Our target is nicotine blue oxidoreductase, possibly just one domain of it, a bacterial enzyme involved in breaking down nicotine. Here is the chain we work with.

Target sequence: MPRARNTSPPPDPARPPSTAPAASTAGLLLAAGAGRRLGGRPKALLTHRGRPLVEHAVRALWAGGCSRVYVVLGAASDEVRAHADLDGCVLVDSPHWADGMGSSLRAGLAALPRDGRYGAVLVSLVDQPGIGAAAVARVLAASGTGLAAAAYDGERGHPVLFGSDRWPDVARSAVGDRGARAYLTEHADALTLVECGDVAEAYDIDLPEDLSRLDGAGGPAARAAT

The site is a patchwork. One helix offers R59, W62 and A63. Strands bring R68, Y70 and V90. Loops supply the rest: R15 to S24, G65 to S67, D85 to C89, and P113 to Y118. So a binder meets positive charge at R68 and R117, negative charge at D85 and D87, and a broad greasy surface at W62.

Our binder is a nanobody, a single antibody domain that grips mostly through three loops, CDR1, CDR2 and CDR3. Residues are counted straight along each chain, not by an antibody numbering scheme.

Starting binder sequence: QVQLQESGGGLVQAGGSLRLSCAASERSDSIAFMGWFRQAPGREREFLAQINWRIGIPYYAESVKDRTTISRDNAKNTVYLEMNNLNADDTGIYFCAAILRRGSSVTDEFDYWGQGTQVTVSS

Computed backbone of the complex, before any changes:
């Protein structure tokens, strides 16, 4: 049955987008990983320059030009919600996060409205703190083609932009730990690569040695000591 | 529960500028976004701009981004809209709107609206 007995007519099956930015891009942040090779700490909560990684990634998506940010949580979802400032984000649970990135990507895509308010989604990973607003903005500027990805010295990476008409096919191809790799390989001829190596660095935080790339809580004095 | 009150509307000369304010009630600590919309007679409501309340990052509609600024003053619980180089097509009722958090998440809908303030651009 329809929701509450509002005297207004029920909305059309596709809710009109009159209350949302027109033709905008949503950010989709995949932040479900458990940090298994880092002692089981949720990667989203690793501290960099006084903030959790998930907060850095959200801020990059906002500052780069996404109208909304959806954050996919899995491992330690309750802990991330309690300890990270995700103000303004739509939070999406990935109950099958342990099955790999494909499951988290599908959960994120399923949460996006299909009423036309978003022309595209821009997918980022929480464990890549070297990728900031400049790379996000550059990929968004290429978004008129409907399929774009950042490149780093010619190698495809994140963020990746998918036009909304592609979302069903991306979701169907997203399996295991590969995320959208199969889709991007199959559609390489339609994919615009956007070189971002001059403004970003595509390393992952995955192994204990990668932690040396992060500034701890409060940041080192060298950063403040000019 | 948030109450929104716009001010600053009125008659403006073509080529001029407007500056609107929208004050939010004291319970504004649950606000995730504030935004501005407008509606000309006989037309659909049009998104103009929004601002993430806590971190202050704006987002603008393409049609107005080159002449529009949204800002906020957290101490006054107030969001502002400035728009330059006005023309007759800018005439309409301007609405302030808000998205509230529900716990740590938001609903992706502007659920709270001011009553609107009329802006009329004369040539």
């Amino acid at each position: 049955m329809p929701r509450a007995r509002n005297t207004s007519p029920p909305p059309d099956p596709a809710r009109p987008p009159s209350t949302a930015p027109a033709a905008s891009t949503a950010g989709l942040l995949l932040a479900a990983g458990a940090g298994r090779r880092l002692g089981g700490r949720p990667k989203a909560l690793l501290t960099h320059r006084g903030r959790p990684l998930v907060e850095h990634a959200v801020r990059a998506l906002w500052a780069g030009g996404c109208s909304r940010v959806y954050v996919v949580l899995g491992a330690a979802s309750d802990e991330v919600r309690a300890h990270a400032d995700l103000d303004g984000c739509v939070l999406v649970d990935s109950p099958h996060w342990a099955d790999g990135m494909g499951s988290s990507l599908r959960a994120g895509l399923a949460a996006l409205p299909r009423d036309g308010r978003y022309g595209a989604v821009l997918v980022s990973l929480v464990d890549q703190p070297g990728i900031g607003a400049a790379a996000v903005a550059r990929v968004l500027a290429a978004s008129g083609t409907g399929l774009a990805a950042a490149a780093y010295d010619g190698e495809r990476g994140h963020p990746v932009l998918f036009g909304s008409d592609r979302w069903p096919d991306v979701a169907r191809s997203a399996v295991g730990d590969r995320g959208a790799r199969a889709y991007l390989t199959e559609h390489a001829d339609a994919l615009t690569l956007v070189e971002c190596g001059d403004v970003a660095e595509a390393y992952d935080i995955d192994l204990p040695e990668d932690l040396s790339r992060l500034d701890g809580a409060g940041g080192p004095a060298a950063r403040a000591a000019t | 529960q948030v109450q929104l009150q716009e001010s600053g509307g009125g008659l403006v000369q073509a080529g001029g500028s407007l500056r609107l304010s929208c004050a939010a009630s004291e319970r504004s600590d649950s606000i995730a976004f504030m935004g501005w919309f407008r509606q000309a007679p006989g037309r659909e409501r049009e998104f103009l701009a929004q601002i993430n309340w806590r971190i202050g990052i704006p987002y603008y509609a393409e049609s107005v981004k080159d002449r529009t600024t949204i800002s906020r003053d957290n101490a006054k619980n107030t969001v502002y809209l400035e728009m330059n180089n006005l023309n007759a097509d800018d005439t309409g009722i301007y609405f302030c709107a808000a998205i509230l958090r529900r716990g740590s998440s938001v609903t992706d809908e502007f659920d709270y609206w001011g009553q609107g303030t009329q802006v009329t651009v004369s040539s």

Keep one thing in mind throughout: every structure and every outcome here is calculated, and none has been measured. In each round we make one or more swaps in the working design, the best version so far, and ask whether predicted binding changes.

## Round 1: F33→M, E109→L, F110→H

We begin with three swaps. In CDR1, the binder's F33 rests against the target's W62 and G88. In CDR3, E109 hydrogen-bonds to T19 and pairs its negative charge with R117, while F110 lies against T19.

In summary, the set is a predicted setback, and a large one. The working design stays as it is. The model finds no dependable placement for the new side chains, so there are no new contacts to read. One plausible factor is that leucine cannot replace the charge E109 offers R117, but the three swaps can't be separated.

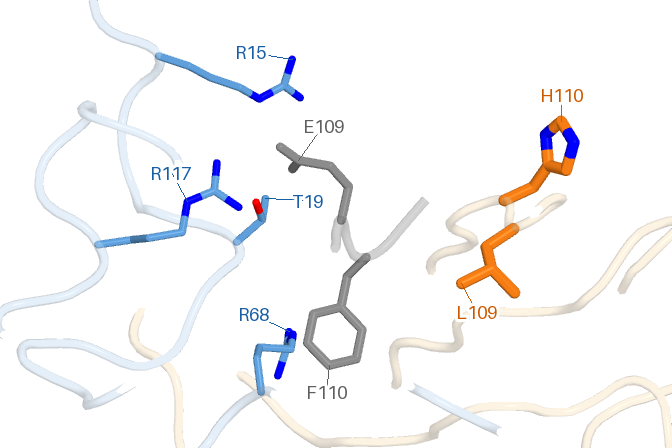
E109→L and F110→H, with the old side chains in gray, the new ones in orange and target residues R15, T19, R68 and R117 in blue, the variant laid onto the earlier design's pose. Only one of the repeated predictions is pictured each time, with dashes for its possible hydrogen bonds; the description keeps to bonds found in a majority of the models.

## Round 2: I55→L, Y59→I, S105→N

Two of these swaps are in CDR2. I55 sits against the target's R59 and W62, and Y59 spreads over P21, G65, C66 and S67. S105, in CDR3, has no steady contact with the target.

Swapped into the working design together, they are predicted to impair binding badly, so none is kept. Again the modelled placement is unreliable. Y59 covers the most target surface of the three, so losing its aromatic ring may hurt, though this round can't prove it.

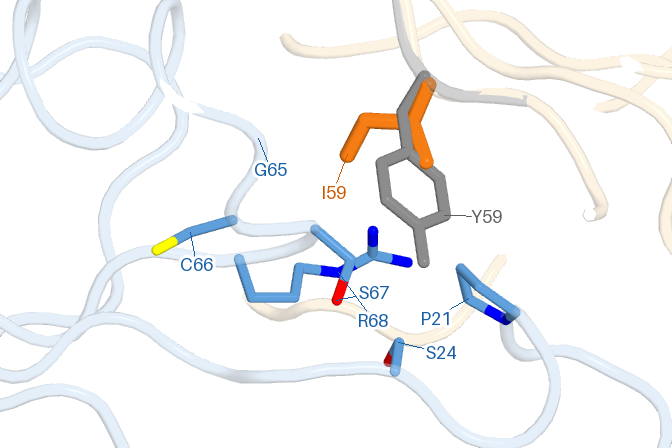
Y59→I near target residues P21, S24, G65, C66, S67 and R68, the variant laid onto the earlier design's pose.

## Round 3: N52→G, V106→Q, D108→E

N52 only grazes the target's W62 and D87, and V106 rests on G88. D108 is far busier: its side chain pairs with R68 and R117 and hydrogen-bonds to Y70 and Y118, while its backbone hydrogen-bonds to R117.

Set against the working design, this trio is predicted to fall far short, so the design carries on unchanged. No trustworthy contacts emerge. Glutamate keeps the negative charge of D108 but is longer, so it may not fit such a crowded spot. The other two swaps could equally be to blame.

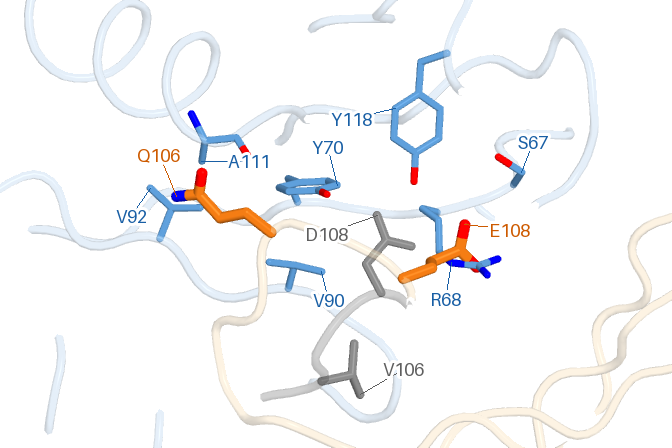
V106→Q and D108→E near target residues S67, R68, Y70, V90, V92, A111 and Y118, the variant laid onto the earlier design's pose.

## Round 4: I99→Q

Now a single swap. I99, in CDR3, makes only light contact with the target's R68.

Introduced into the binder, I99→Q gives a predicted affinity that is severely compromised, and isoleucine stays. The model offers no reliable placement for glutamine. So slight a contact doesn't explain so large a loss. Perhaps this position needs a greasy side chain for the sake of the loop itself, but that is a guess.

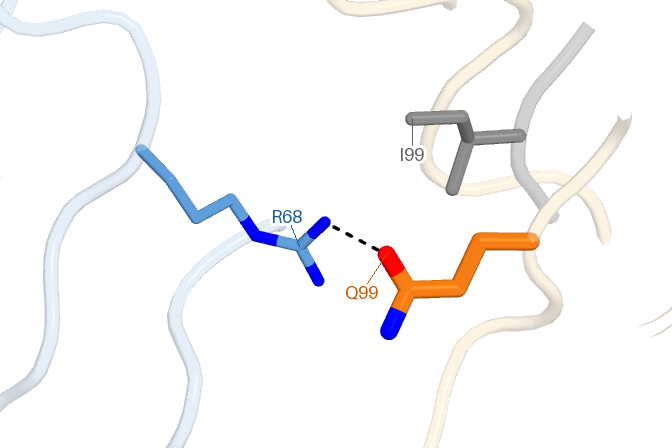
I99→Q beside target residue R68.

## Round 5: A32→L, R54→K

A32, in CDR1, just reaches the target's G88. R54, in CDR2, pairs its positive charge with D85 and D87 and also lies against D87.

Taken together, these two swaps appear to favor binding strongly, by prediction, and both go into the working design. The binder shifts a little on the target. L32 now rests against D87, and K54 keeps both charge pairs while lying against D85. R101 loses its packing against D87. The larger L32 probably adds useful surface, but the pair shares the credit.

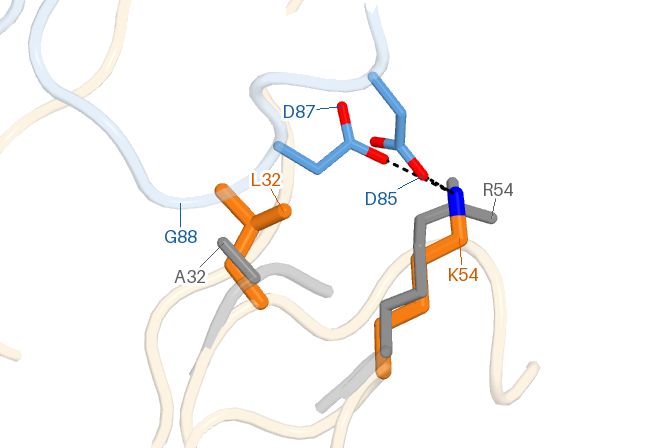
A32→L and R54→K near target residues D85, D87 and G88.

## Round 6: N52→L, V106→T, F110→Y

In the shifted working design, N52 rests against the target's W62, V106 skims C89 and V90, and F110 shares a backbone-to-backbone hydrogen bond with T19.

For binding to the target, the set is predicted to be beneficial, a plain gain, and all three swaps are carried forward. The contacts at the swapped positions look the same as before. Elsewhere, E44 gains a charge pair with R15 and the side chain of R45 a hydrogen bond to the backbone of S18, while I55 lets go of W62. Leucine may suit greasy W62 better than asparagine does, but nothing here isolates it.

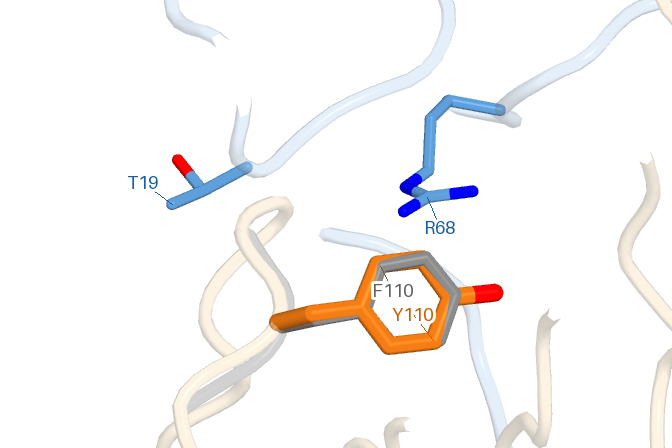
F110→Y near target residues T19 and R68.

## Round 7: I99→Q

We return to I99, this time in the improved working design, where it still has only a light touch on the target's R68.

In summary, a setback again, and again a large one by prediction. Isoleucine stays. This time we can see the glutamine, and it hydrogen-bonds to R68. Yet the binder shifts, and E44 loses R15, R45 loses S18, and F47 comes off P21. One new polar contact apparently doesn't make up for losing the greasy side chain.

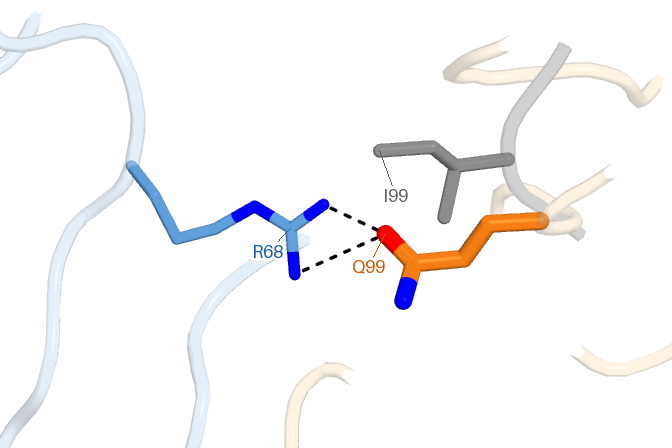
I99→Q beside target residue R68.

## Round 8: L52→I, R101→M

L52 lies against the target's W62, and R101, in CDR3, pairs its charge with D87.

Swapped into the working design, this pair is not predicted to alter binding noticeably, so the design stays as it was. I52 still rests on W62, and M101 packs against D87 without any charge to offer. I55 regains W62, while F33 loses it and Y59 leaves P21. Gains and losses may simply cancel, and the charge on R101 looks less essential than one might expect.

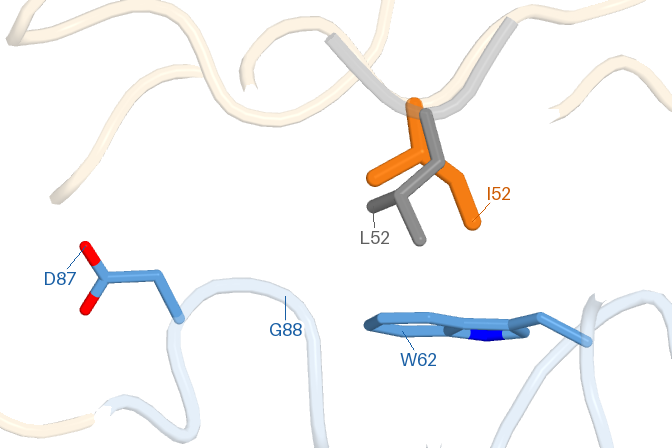
L52→I near target residues W62, D87 and G88.

## Round 9: F33→W, Y59→P

F33 now lies against the target's W62, R68 and G88. Y59 covers P21, S24, G65, C66 and S67.

Measured up against the working design, the pair is predicted to do far worse, and neither swap is kept. W33 holds all the old contacts, and its side chain adds a hydrogen bond to the backbone of G88. P59, however, touches only W62, and hydrogen bonds from R45, D108 and Y110 disappear as the binder shifts. Losing the broad tyrosine surface is the likelier cost, though the two swaps came together.

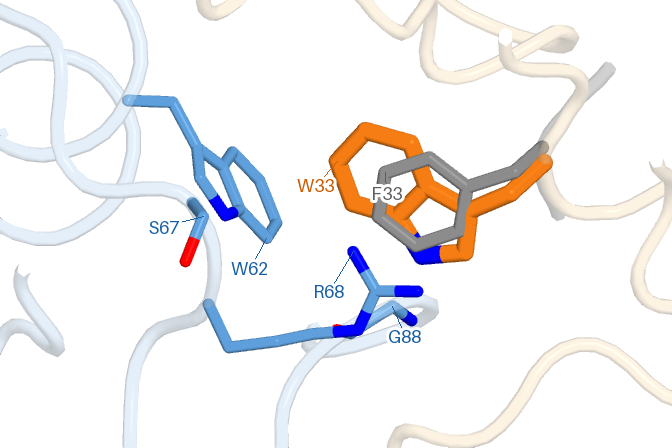
F33→W near target residues W62, S67, R68 and G88.

## Round 10: I55→Q

I55 stands alone this time. In the working design it rests against the target's R59.

Introduced into the binder, I55→Q gives a predicted affinity that is strongly reduced, so isoleucine remains. Q55 gives up R59 and merely grazes D85. L32 also loses G88, E44 loses R15, and R45 loses S18. The simplest inference is that this spot favors a greasy side chain over a polar one.

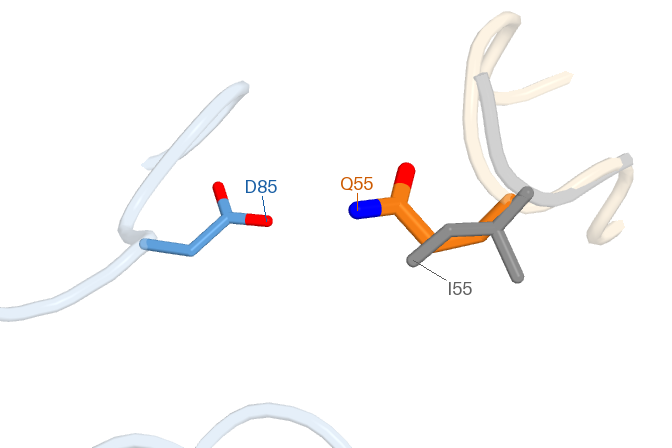
I55→Q near target residue D85, the old binder laid onto the new pose.

## Round 11: F33→K, I99→R, R101→P

F33 sits on the target's W62, R68 and G88, I99 lightly meets R68, and R101 pairs with D87.

Taken as a set, these swaps appear to disfavor binding heavily, by prediction, and the working design is untouched. The model gives no dependable placement. Two of the swaps bring positive charge close to R68, which is itself positive, and the third removes a positive charge facing D87. Repulsion is a reasonable suspect, but the three swaps can't be told apart.

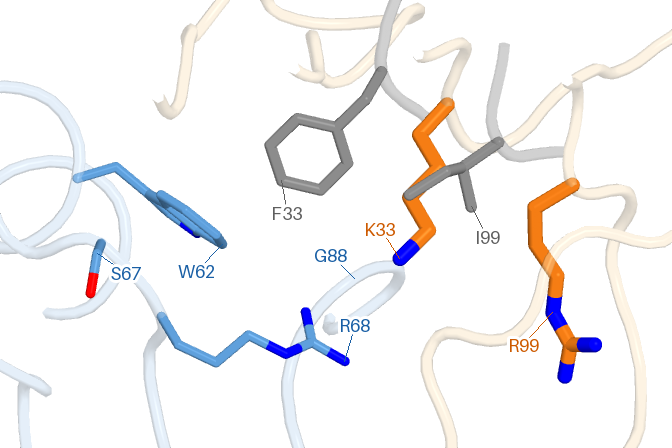
F33→K and I99→R near target residues W62, S67, R68 and G88.

## Round 12: F33→I

Here F33 changes alone, from the same contacts with the target's W62, R68 and G88.

For binding to the target, F33→I is predicted to be beneficial, a plain improvement, and it joins the working design. The contact list doesn't say why. I33 keeps only R68, and as the binder shifts, L32 loses G88, E44 loses R15 and R45 loses S18. A smaller greasy side chain may simply fit better here, but that is tentative.

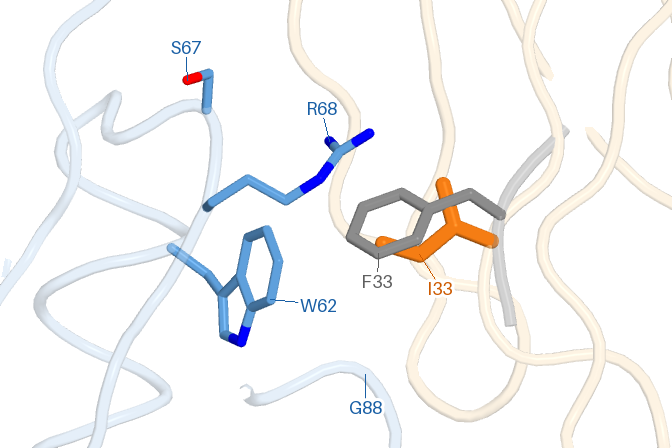
F33→I near target residues W62, S67, R68 and G88.

## Round 13: I55→E, D108→S, Y110→H

I55 rests against the target's R59. D108 pairs with R117, lies against R68 and hydrogen-bonds to Y70, and its backbone hydrogen-bonds to R68. Y110 brushes T19 and R68.

In summary, a large predicted setback, and nothing is carried forward. The binder now sits differently. E55 and S108 have no steady contact, while H110 lands against D87 and G88. Serine has no charge to offer R117, which probably matters, but the other swaps share the blame.

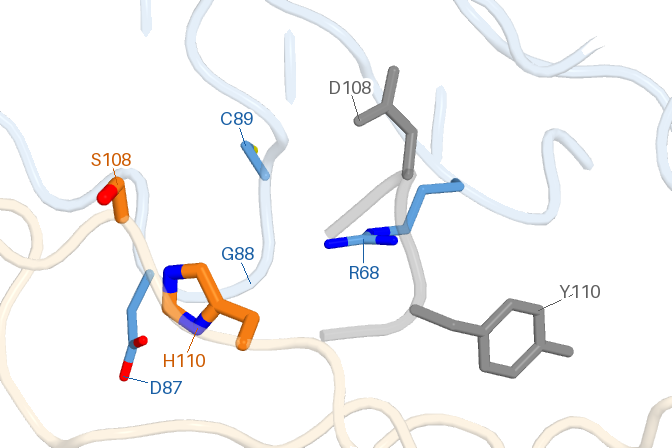
D108→S and Y110→H near target residues R68, D87, G88 and C89, the old binder laid onto the new pose.

## Round 14: L52→I

L52 lies against the target's W62, and now it changes by itself.

Swapped into the working design, L52→I is predicted to impair binding, plainly but not drastically, so leucine stays. I52 still rests on W62, and after a small shift Y59 gains P21 and W113 gains T19. The contacts therefore don't explain the loss. Isoleucine's different shape may fit less well.

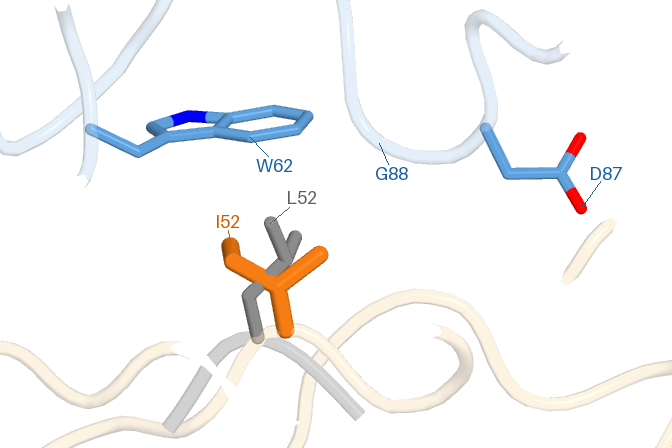
L52→I near target residues W62, D87 and G88.

## Round 15: Y110→F

Y110 lightly touches the target's T19 and R68.

Side by side with the working design, Y110→F is predicted to match it, so tyrosine stays. F110 makes the same light contacts, and Y59 picks up P21 after a small shift. The hydroxyl group, the only difference between the two side chains, seems to add little.

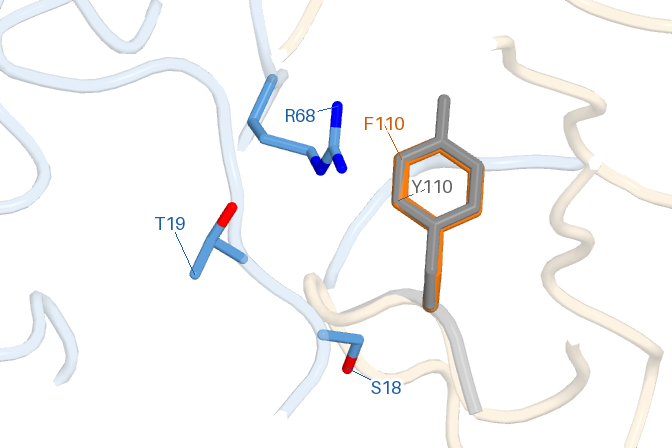
Y110→F near target residues S18, T19 and R68.

## Where we end up

The best design is the one from round 12. It carries A32→L, F33→I, N52→L, R54→K, V106→T and F110→Y, and is predicted to bind far better than the starting binder.

Final binder sequence: QVQLQESGGGLVQAGGSLRLSCAASERSDSILIMGWFRQAPGREREFLAQILWKIGIPYYAESVKDRTTISRDNAKNTVYLEMNNLNADDTGIYFCAAILRRGSSTTDEYDYWGQGTQVTVSS

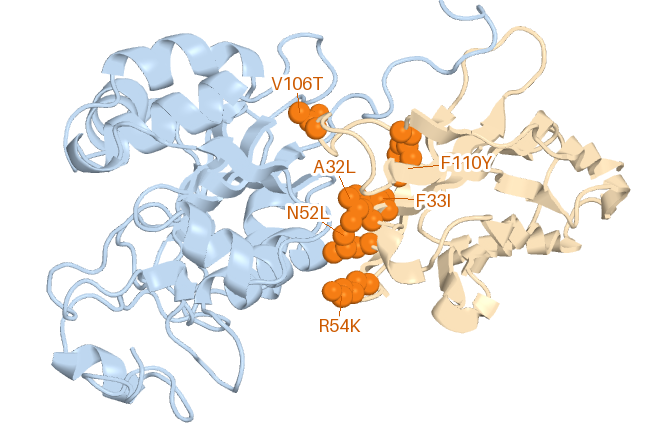
The whole final complex, target in pale blue and binder in pale orange, with the side chains that differ from the start as orange spheres.

## What this target wants from a binder

The predictions favor matching each patch of the site with its own chemistry.

Facing D85 and D87, they favor positive charge at position 54, where lysine arrived alongside L32. R101 also pairs with D87, but methionine there, together with L52→I, costs nothing noticeable.

Facing R68 and R117, they favor an acid at 108, and aspartate in particular. Both replacements, glutamate and serine, fail, though always in company. E109 also pairs with R117, but it sits near the target's D115, a like charge.

Around W62 and R59, greasy side chains suit best: leucine at 52 and isoleucine at 55 and 57, with 57 never tested. Glutamine at 55 is costly on its own.

At 33, isoleucine is the favored choice. At 99, keep isoleucine, since glutamine fails there twice by itself. At 59, tyrosine's broad surface looks worth keeping, though its replacements were never tried alone. At 110, tyrosine and phenylalanine look interchangeable.

What to avoid, then, is polar side chains at 55 and 99 and, more tentatively, extra positive charge near R68. And a new hydrogen bond is no guarantee: Q99 gains one and is still predicted to bind far worse.